Nanobody design against a WXG100 family type VII secretion target

Target sequence: MGNPDIQDLNSRAASLRSLADHIESLVDPPHTQSTQTMKTWAGPNADDVRGKLKSWRTKCSTVAKTLRVEAHKASQEAKDLQHPKK

Starting nanobody, numbered sequentially along the chain: QVQLVESGGGLVQAGGSLRLSCAASGYTDSIFAMGWFRQAPGKEREGVAAMYDVIDSILYADSVKGRFTISRDKGKNTVYLQMDSLKPEDTATYYCAATTSSYDPFYFDQWGQGTQVTVSS

Predicted structure:
Amino acid sequence: MGNPDIQDLNSRAASLRSLADHIESLVDPPHTQSTQTMKTWAGPNADDVRGKLKSWRTKCSTVAKTLRVEAHKASQEAKDLQHPKK
Amino acid sequence: QVQLVESGGGLVQAGGSLRLSCAASGYTDSIFAMGWFRQAPGKEREGVAAMYDVIDSILYADSVKGRFTISRDKGKNTVYLQMDSLKPEDTATYYCAATTSSYDPFYFDQWGQGTQVTVSS
């Protein structure tokens, strides 16, 4: 009956990559060609919001990167099980 | 697509209070932030209050700080604007707005139809 660990590892890798794609979509907005910003907030409170949102986007990107690293590890483990060294 | 529906506008005397409501429907999971804008006749539309839930931040225009309060129901996509100590210069059409993007935190791409607030002296 095949090696279920290989199947499970590949499925996990695919799931982790899919989640990473989803998280990146939250912080990679579709480019609008409009530079029209509503007449807007300026000053320290608006700058604070901009800074906090930049930090939030960076955290999301870091999580997505981590998920891709874990997906790569799972894929490599599956590959190692298929092709044992030595 | 998100739909925004405002309610609660009306006529009130100076010093009075009104509470605006905005209900969001459609793809509400895509809403990143919600807020209120207003436009008086002959003036440009201006931001009044906005709520950025993912960072627990609220912004107010300087002209309304201490008088207006933005809030929302947990688990629902309904946002409120409590307007106290109203002045004639608060007279405007008030719009609920939402952004579905974190890219430009002040670019609101979803808009309601507006509700009129008239403050008489």

All structures and effects on binding described here are computed estimates, not measurements.

1. S101V alters CDR3 of the starting design, the first incumbent, which has no reliable pose from which to read contacts. The replacement is predicted to be affinity-neutral. V101 finds no lasting partner on the target, and the incumbent stays.

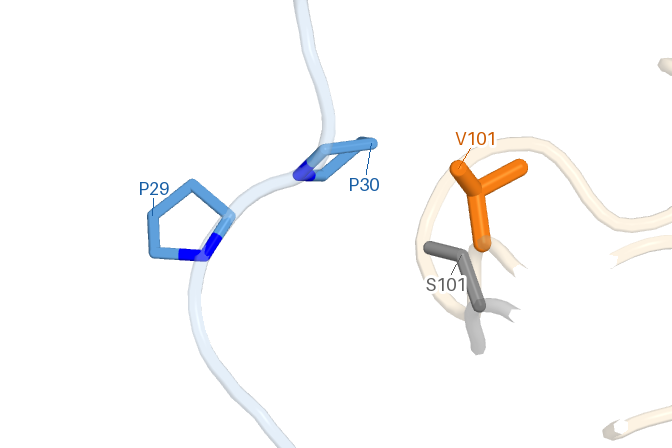
S101V near target P29 and P30, with the old side chain gray, the new one orange and target residues blue. Here and below, any dashes link polar atoms that lie close in one sampled model; the description keeps to bonds found in a majority of the models.

2. I55F+L59N+S101P changes two aliphatic CDR2 residues and the same serine, none with known contacts. The mutant is predicted to be detrimental to binding and is dropped. It has no dependable pose either, so contacts cannot explain the loss.

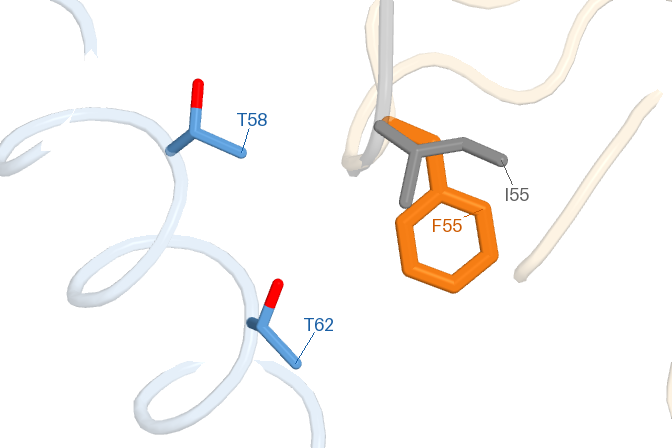
I55F near target T58 and T62, with the old binder superposed on the new pose.

3. Y52T+Y103K+D104R removes two tyrosines and an aspartate, all without defined partners, and makes CDR3 more positive. This weakens predicted binding and is discarded. The placement remains uncertain, leaving the cause open.

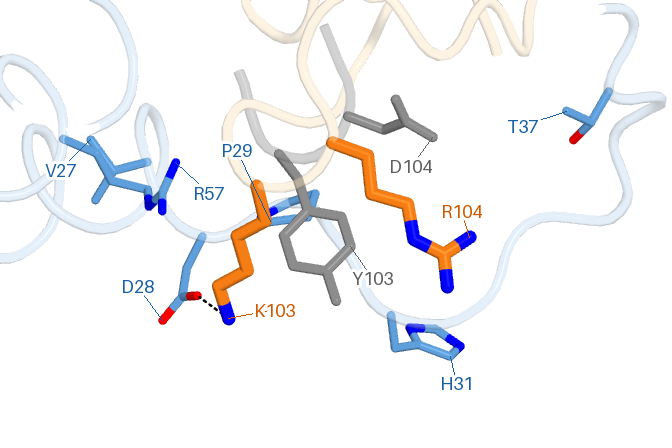
Y103K and D104R with target V27, D28, P29, H31, T37 and R57.

4. V54I+S102L adds hydrophobic bulk to CDR2 and CDR3, again where contacts are unknown. The model leaves affinity about where it was. No clear pose emerges, and neither replacement is kept.

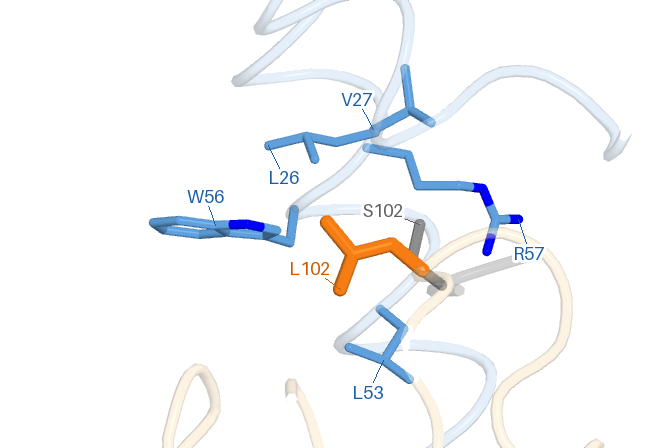
S102L with target L26, V27, L53, W56 and R57.

5. S102L+F106N+D109S combines that leucine with two other replacements in the still unplaced CDR3. Predicted affinity improves, making this the incumbent. L102 lies against target L53 and W56 and forms a backbone-to-backbone hydrogen bond with target L26. N106 hydrogen-bonds to the backbone of target K39 and W41 and touches T40, while S109 has no stable contact. The loop plausibly gains both a hydrophobic and a polar anchor, though leucine did not suffice in mutant 4.

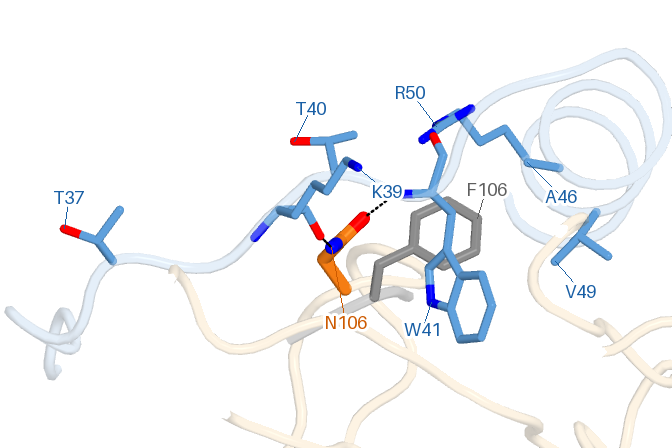
F106N with target T37, K39, T40, W41, A46, V49 and R50.

6. I55M+L59I+Y103N changes three contacting residues. I55 rests on target V49, K52 and L53, and L59 on target W41, N45, A46 and V49. Y103 covers target D28, P29 and P30, with a backbone hydrogen bond to target R57. The mutant is predicted to perform far worse than the incumbent and is rejected. The defined pose disappears, perhaps because reshaping two aliphatic contacts while removing a ring disturbs too much at once.

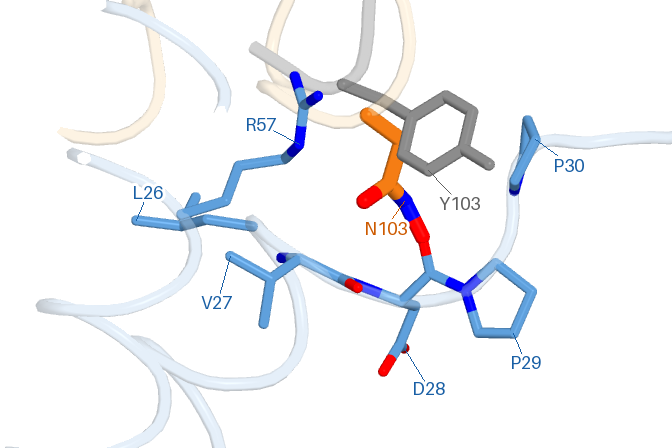
Y103N with target L26, V27, D28, P29, P30 and R57.

7. S101Y replaces a serine that hydrogen-bonds to the backbone of target L26. The change is predicted to enhance affinity and is kept. Y101 spreads over target S25, L26, P29 and P30, and binder Y107 reaches target P29. Aromatic rings sit well against leucine and proline, which probably outweighs the losses: the serine's bond, hydrogen bonds from binder Y52 and S57, and binder Y103's contact with target P30.

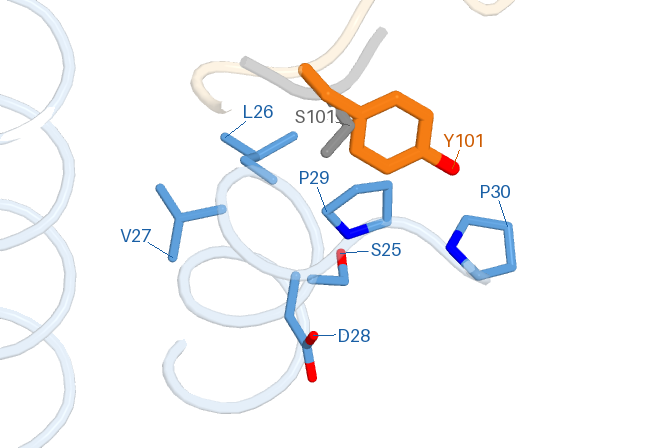
S101Y with target S25, L26, V27, D28, P29 and P30.

8. V54I+P105E changes a valine that grazes target W56 and a proline that contacts target V49, R50 and L53, with a backbone hydrogen bond to W41. The pair is predicted to benefit binding and joins the incumbent. I54 now sits against target W56. E105 keeps the backbone bond, touches target W41 and forms a salt bridge with R50, although binder N106 loses its bond to target K39. Either fuller packing or charge pairing could account for the gain.

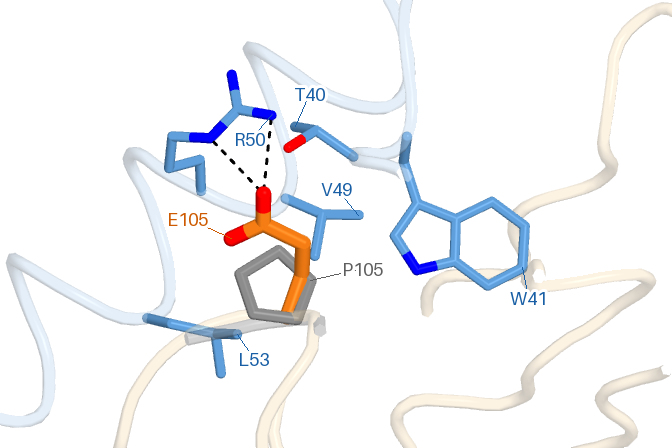
P105E with target T40, W41, V49, R50 and L53.

9. F32L+E105P+Y107T changes a CDR1 phenylalanine touching target L26, the glutamate paired with target R50, and a tyrosine lying on target P29 and Q33. Predicted binding strengthens, and all three are carried forward. L32 reaches both L26 and W56 of the target, P105 contacts target W41, R50 and L53, and T107 has no persistent partner. Binder N106 regains its bond to target K39. Better nonpolar fit may be responsible, and the salt bridge appears dispensable.

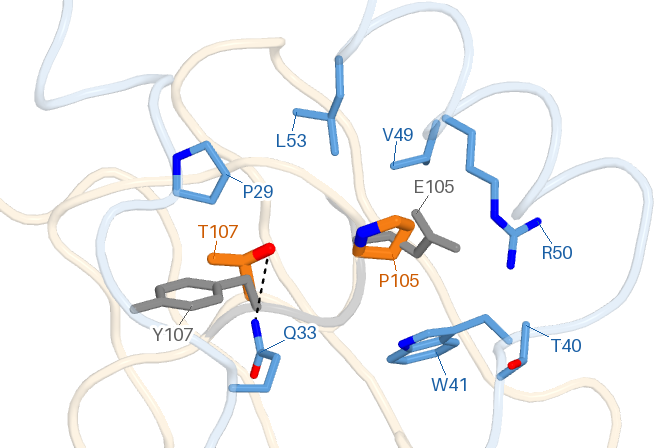
E105P and Y107T with target P29, Q33, T40, W41, V49, R50 and L53.

10. I54T puts a smaller, more polar residue in place of the isoleucine against target W56. The model suggests essentially unchanged affinity, so I54 stays. T54 maintains the contact, implying that either of these branched side chains can serve.

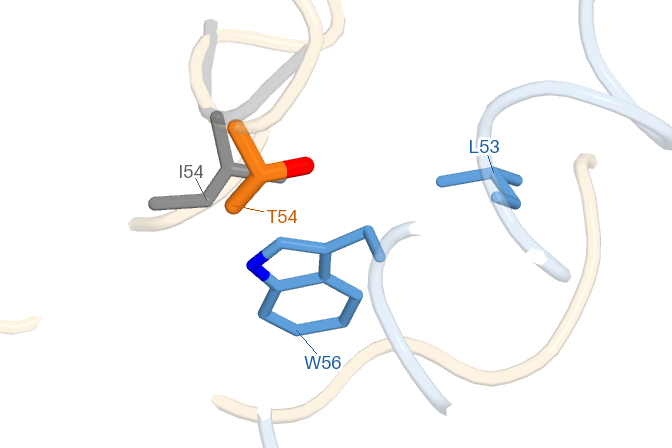
I54T with target L53 and W56.

11. I54F+Y103D+N106F changes that isoleucine, the tyrosine on target P29 and R57, and the asparagine that touches target M38 and hydrogen-bonds to K39 and W41. Predicted affinity falls sharply, and the mutant is set aside. No reliable pose survives. Phenylalanine cannot make asparagine's side-chain hydrogen bonds, but crowding at 54 or losing the ring at 103 could also matter.

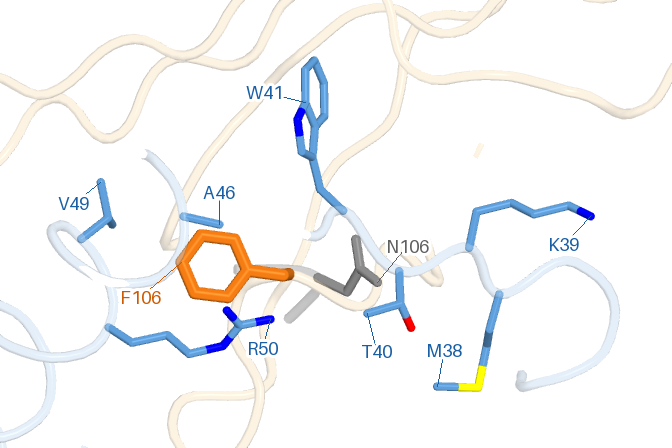
N106F with target M38, K39, T40, W41, A46, V49 and R50.

12. Y101S+L102T+N106F removes the tyrosine on target L26, the leucine on target L53 and W56, and the same asparagine. This form is predicted to fare much worse than the incumbent and is dropped. The pose shifts: S101 has no steady partner, T102 engages target V27, W56 and R57, and F106 meets target W41, A46, V49 and R50. Framework E44 and R45 lose hold of target K39. The new contacts seem poor compensation for the old anchors.

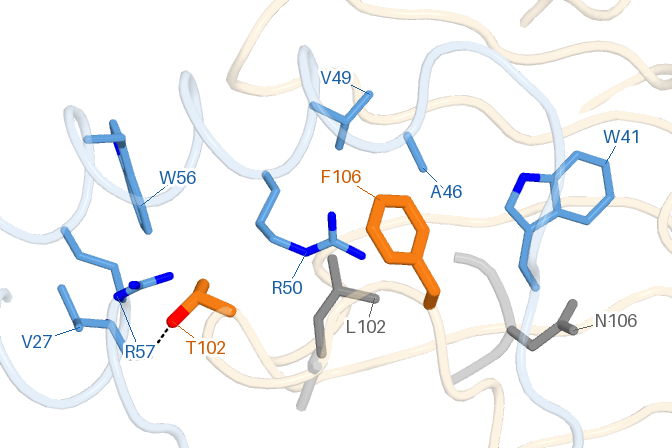
N106F and L102T with target V27, W41, A46, V49, R50, W56 and R57, the old binder superposed on the new pose.

13. I55L+S57W changes an isoleucine spanning target K52, L53 and W56 and a serine that just brushes target V49 and K52. The pair is predicted to reduce affinity and is not kept. L55 retains only target W56, while W57 takes over target K52 and L53. Binder L32 and A50 lose contact with target W56 and W41, respectively, so the bulky ring may displace packing that was already useful.

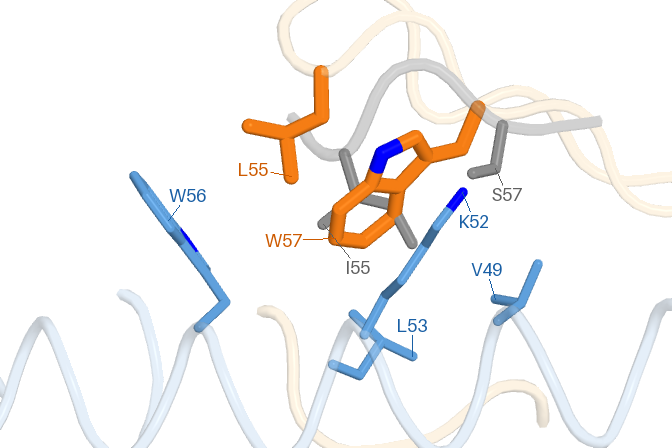
I55L and S57W with target V49, K52, L53 and W56.

14. L32M+L102Y+F108L changes two leucines that both meet target L26 and W56, plus a phenylalanine without a regular partner. The mutant is predicted to be highly detrimental and is rejected. Its placement becomes uncertain. Tyrosine may be too large for the space beside target L53 and W56, though the other replacements could contribute.

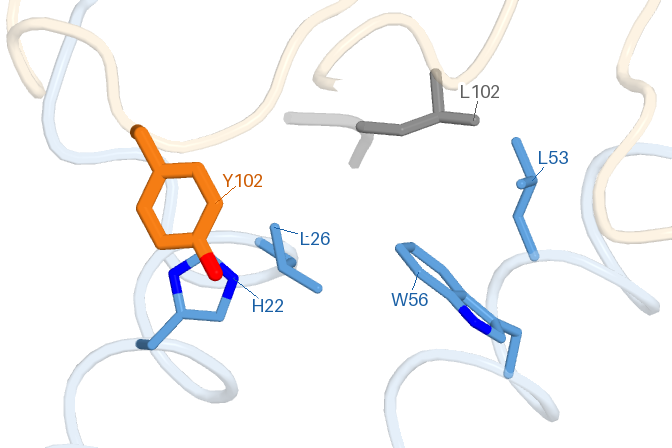
L102Y with target H22, L26, L53 and W56, the mutant superposed on the earlier pose.

15. L32F+L59V+Y101G alters the leucine on target L26 and W56, the leucine on target W41, N45, A46 and V49, and the tyrosine on target L26. Predicted binding weakens greatly, so the incumbent stands. F32 has no consistent contact, V59 falls short of target V49, and G101 scarcely reaches target L26. Uncovering these hydrophobic residues is a likely cost, and binder Y103 also loses target R57.

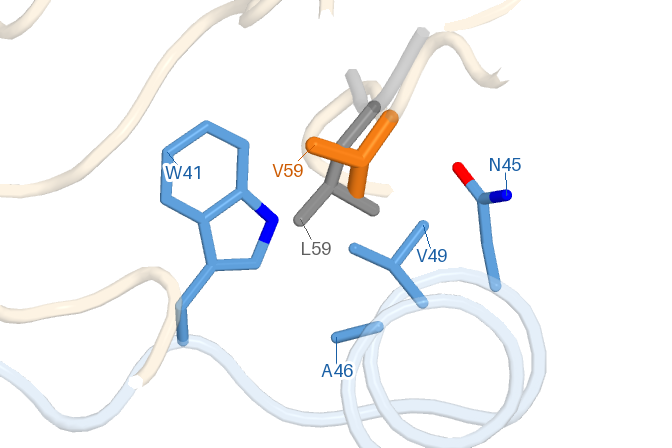
L59V with target W41, N45, A46 and V49.

16. L32M+S57N+Y103R changes that CDR1 leucine, the serine skimming target V49 and K52, and the tyrosine on target P29 and R57. The model suggests lower affinity, and the mutant is discarded. M32 keeps the leucine's contacts and N57 meets target V49. R103 retains target R57 but gives up P29, possibly pressing like charges together. Binder I55 and L102 also lose target W56, which may add to the decline.

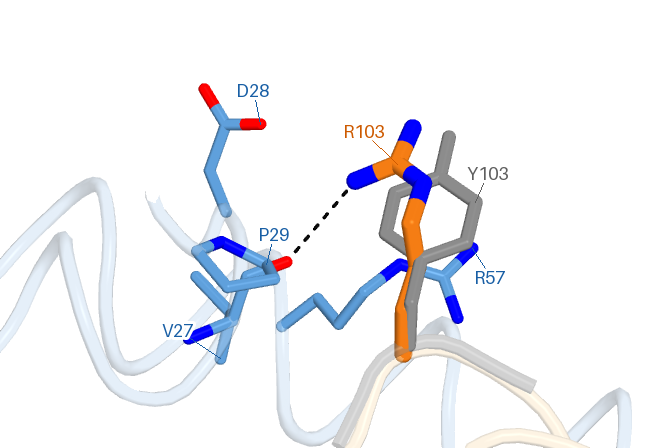
Y103R with target V27, D28, P29 and R57.

17. Y103W+N106T changes the same tyrosine and the asparagine bonded to target K39 and W41. Predicted affinity drops, and neither replacement is retained. W103 preserves the tyrosine's contacts and adds target P30. T106 touches target M38 and W41 but makes neither hydrogen bond, the likelier source of the loss.

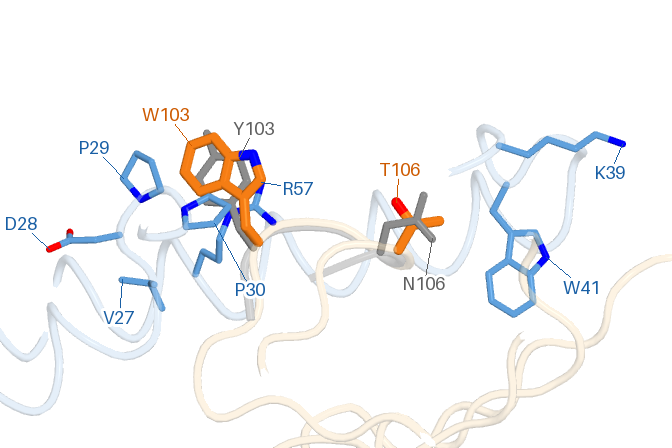
Y103W and N106T with target V27, D28, P29, P30, K39, W41 and R57.

The best design is mutant 9, carrying F32L+V54I+S101Y+S102L+F106N+Y107T+D109S. It is predicted to bind far better than the start, with a moderately confident interface.

Final sequence: QVQLVESGGGLVQAGGSLRLSCAASGYTDSILAMGWFRQAPGKEREGVAAMYDIIDSILYADSVKGRFTISRDKGKNTVYLQMDSLKPEDTATYYCAATTYLYDPNTFSQWGQGTQVTVSS

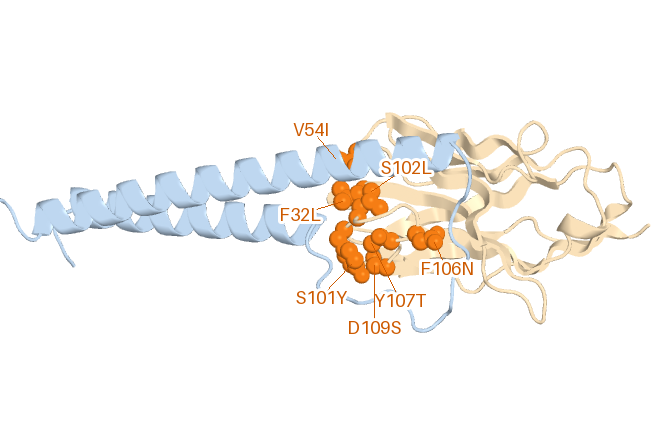
The final complex, with the target pale blue, the binder pale orange and side chains differing from the start as orange spheres.

The predictions favor a binder that covers the target's helical L26, V49, L53 and W56 with well-fitted nonpolar side chains: leucine at binder positions 32, 59 and 102, isoleucine at 55, and isoleucine or threonine at 54. They favor tyrosine at 101, against target L26, and at 103, against target P29 and R57. Proline at 105 suits target W41, R50 and L53 without needing a salt bridge.

The target loop around K39 appears to want hydrogen bonds, supplied by binder N106 and the backbone of framework R45. Binder E46 adds a salt bridge to target K39, while framework F37 and W111 cover target M38.

The predictions argue against shrinking binder residues 59 or 101, placing large rings at 54, 57 or 102, putting charge at 103, or giving up asparagine at 106. These cautions come from combined replacements, so each is tentative. Only S101Y shows a predicted gain on its own.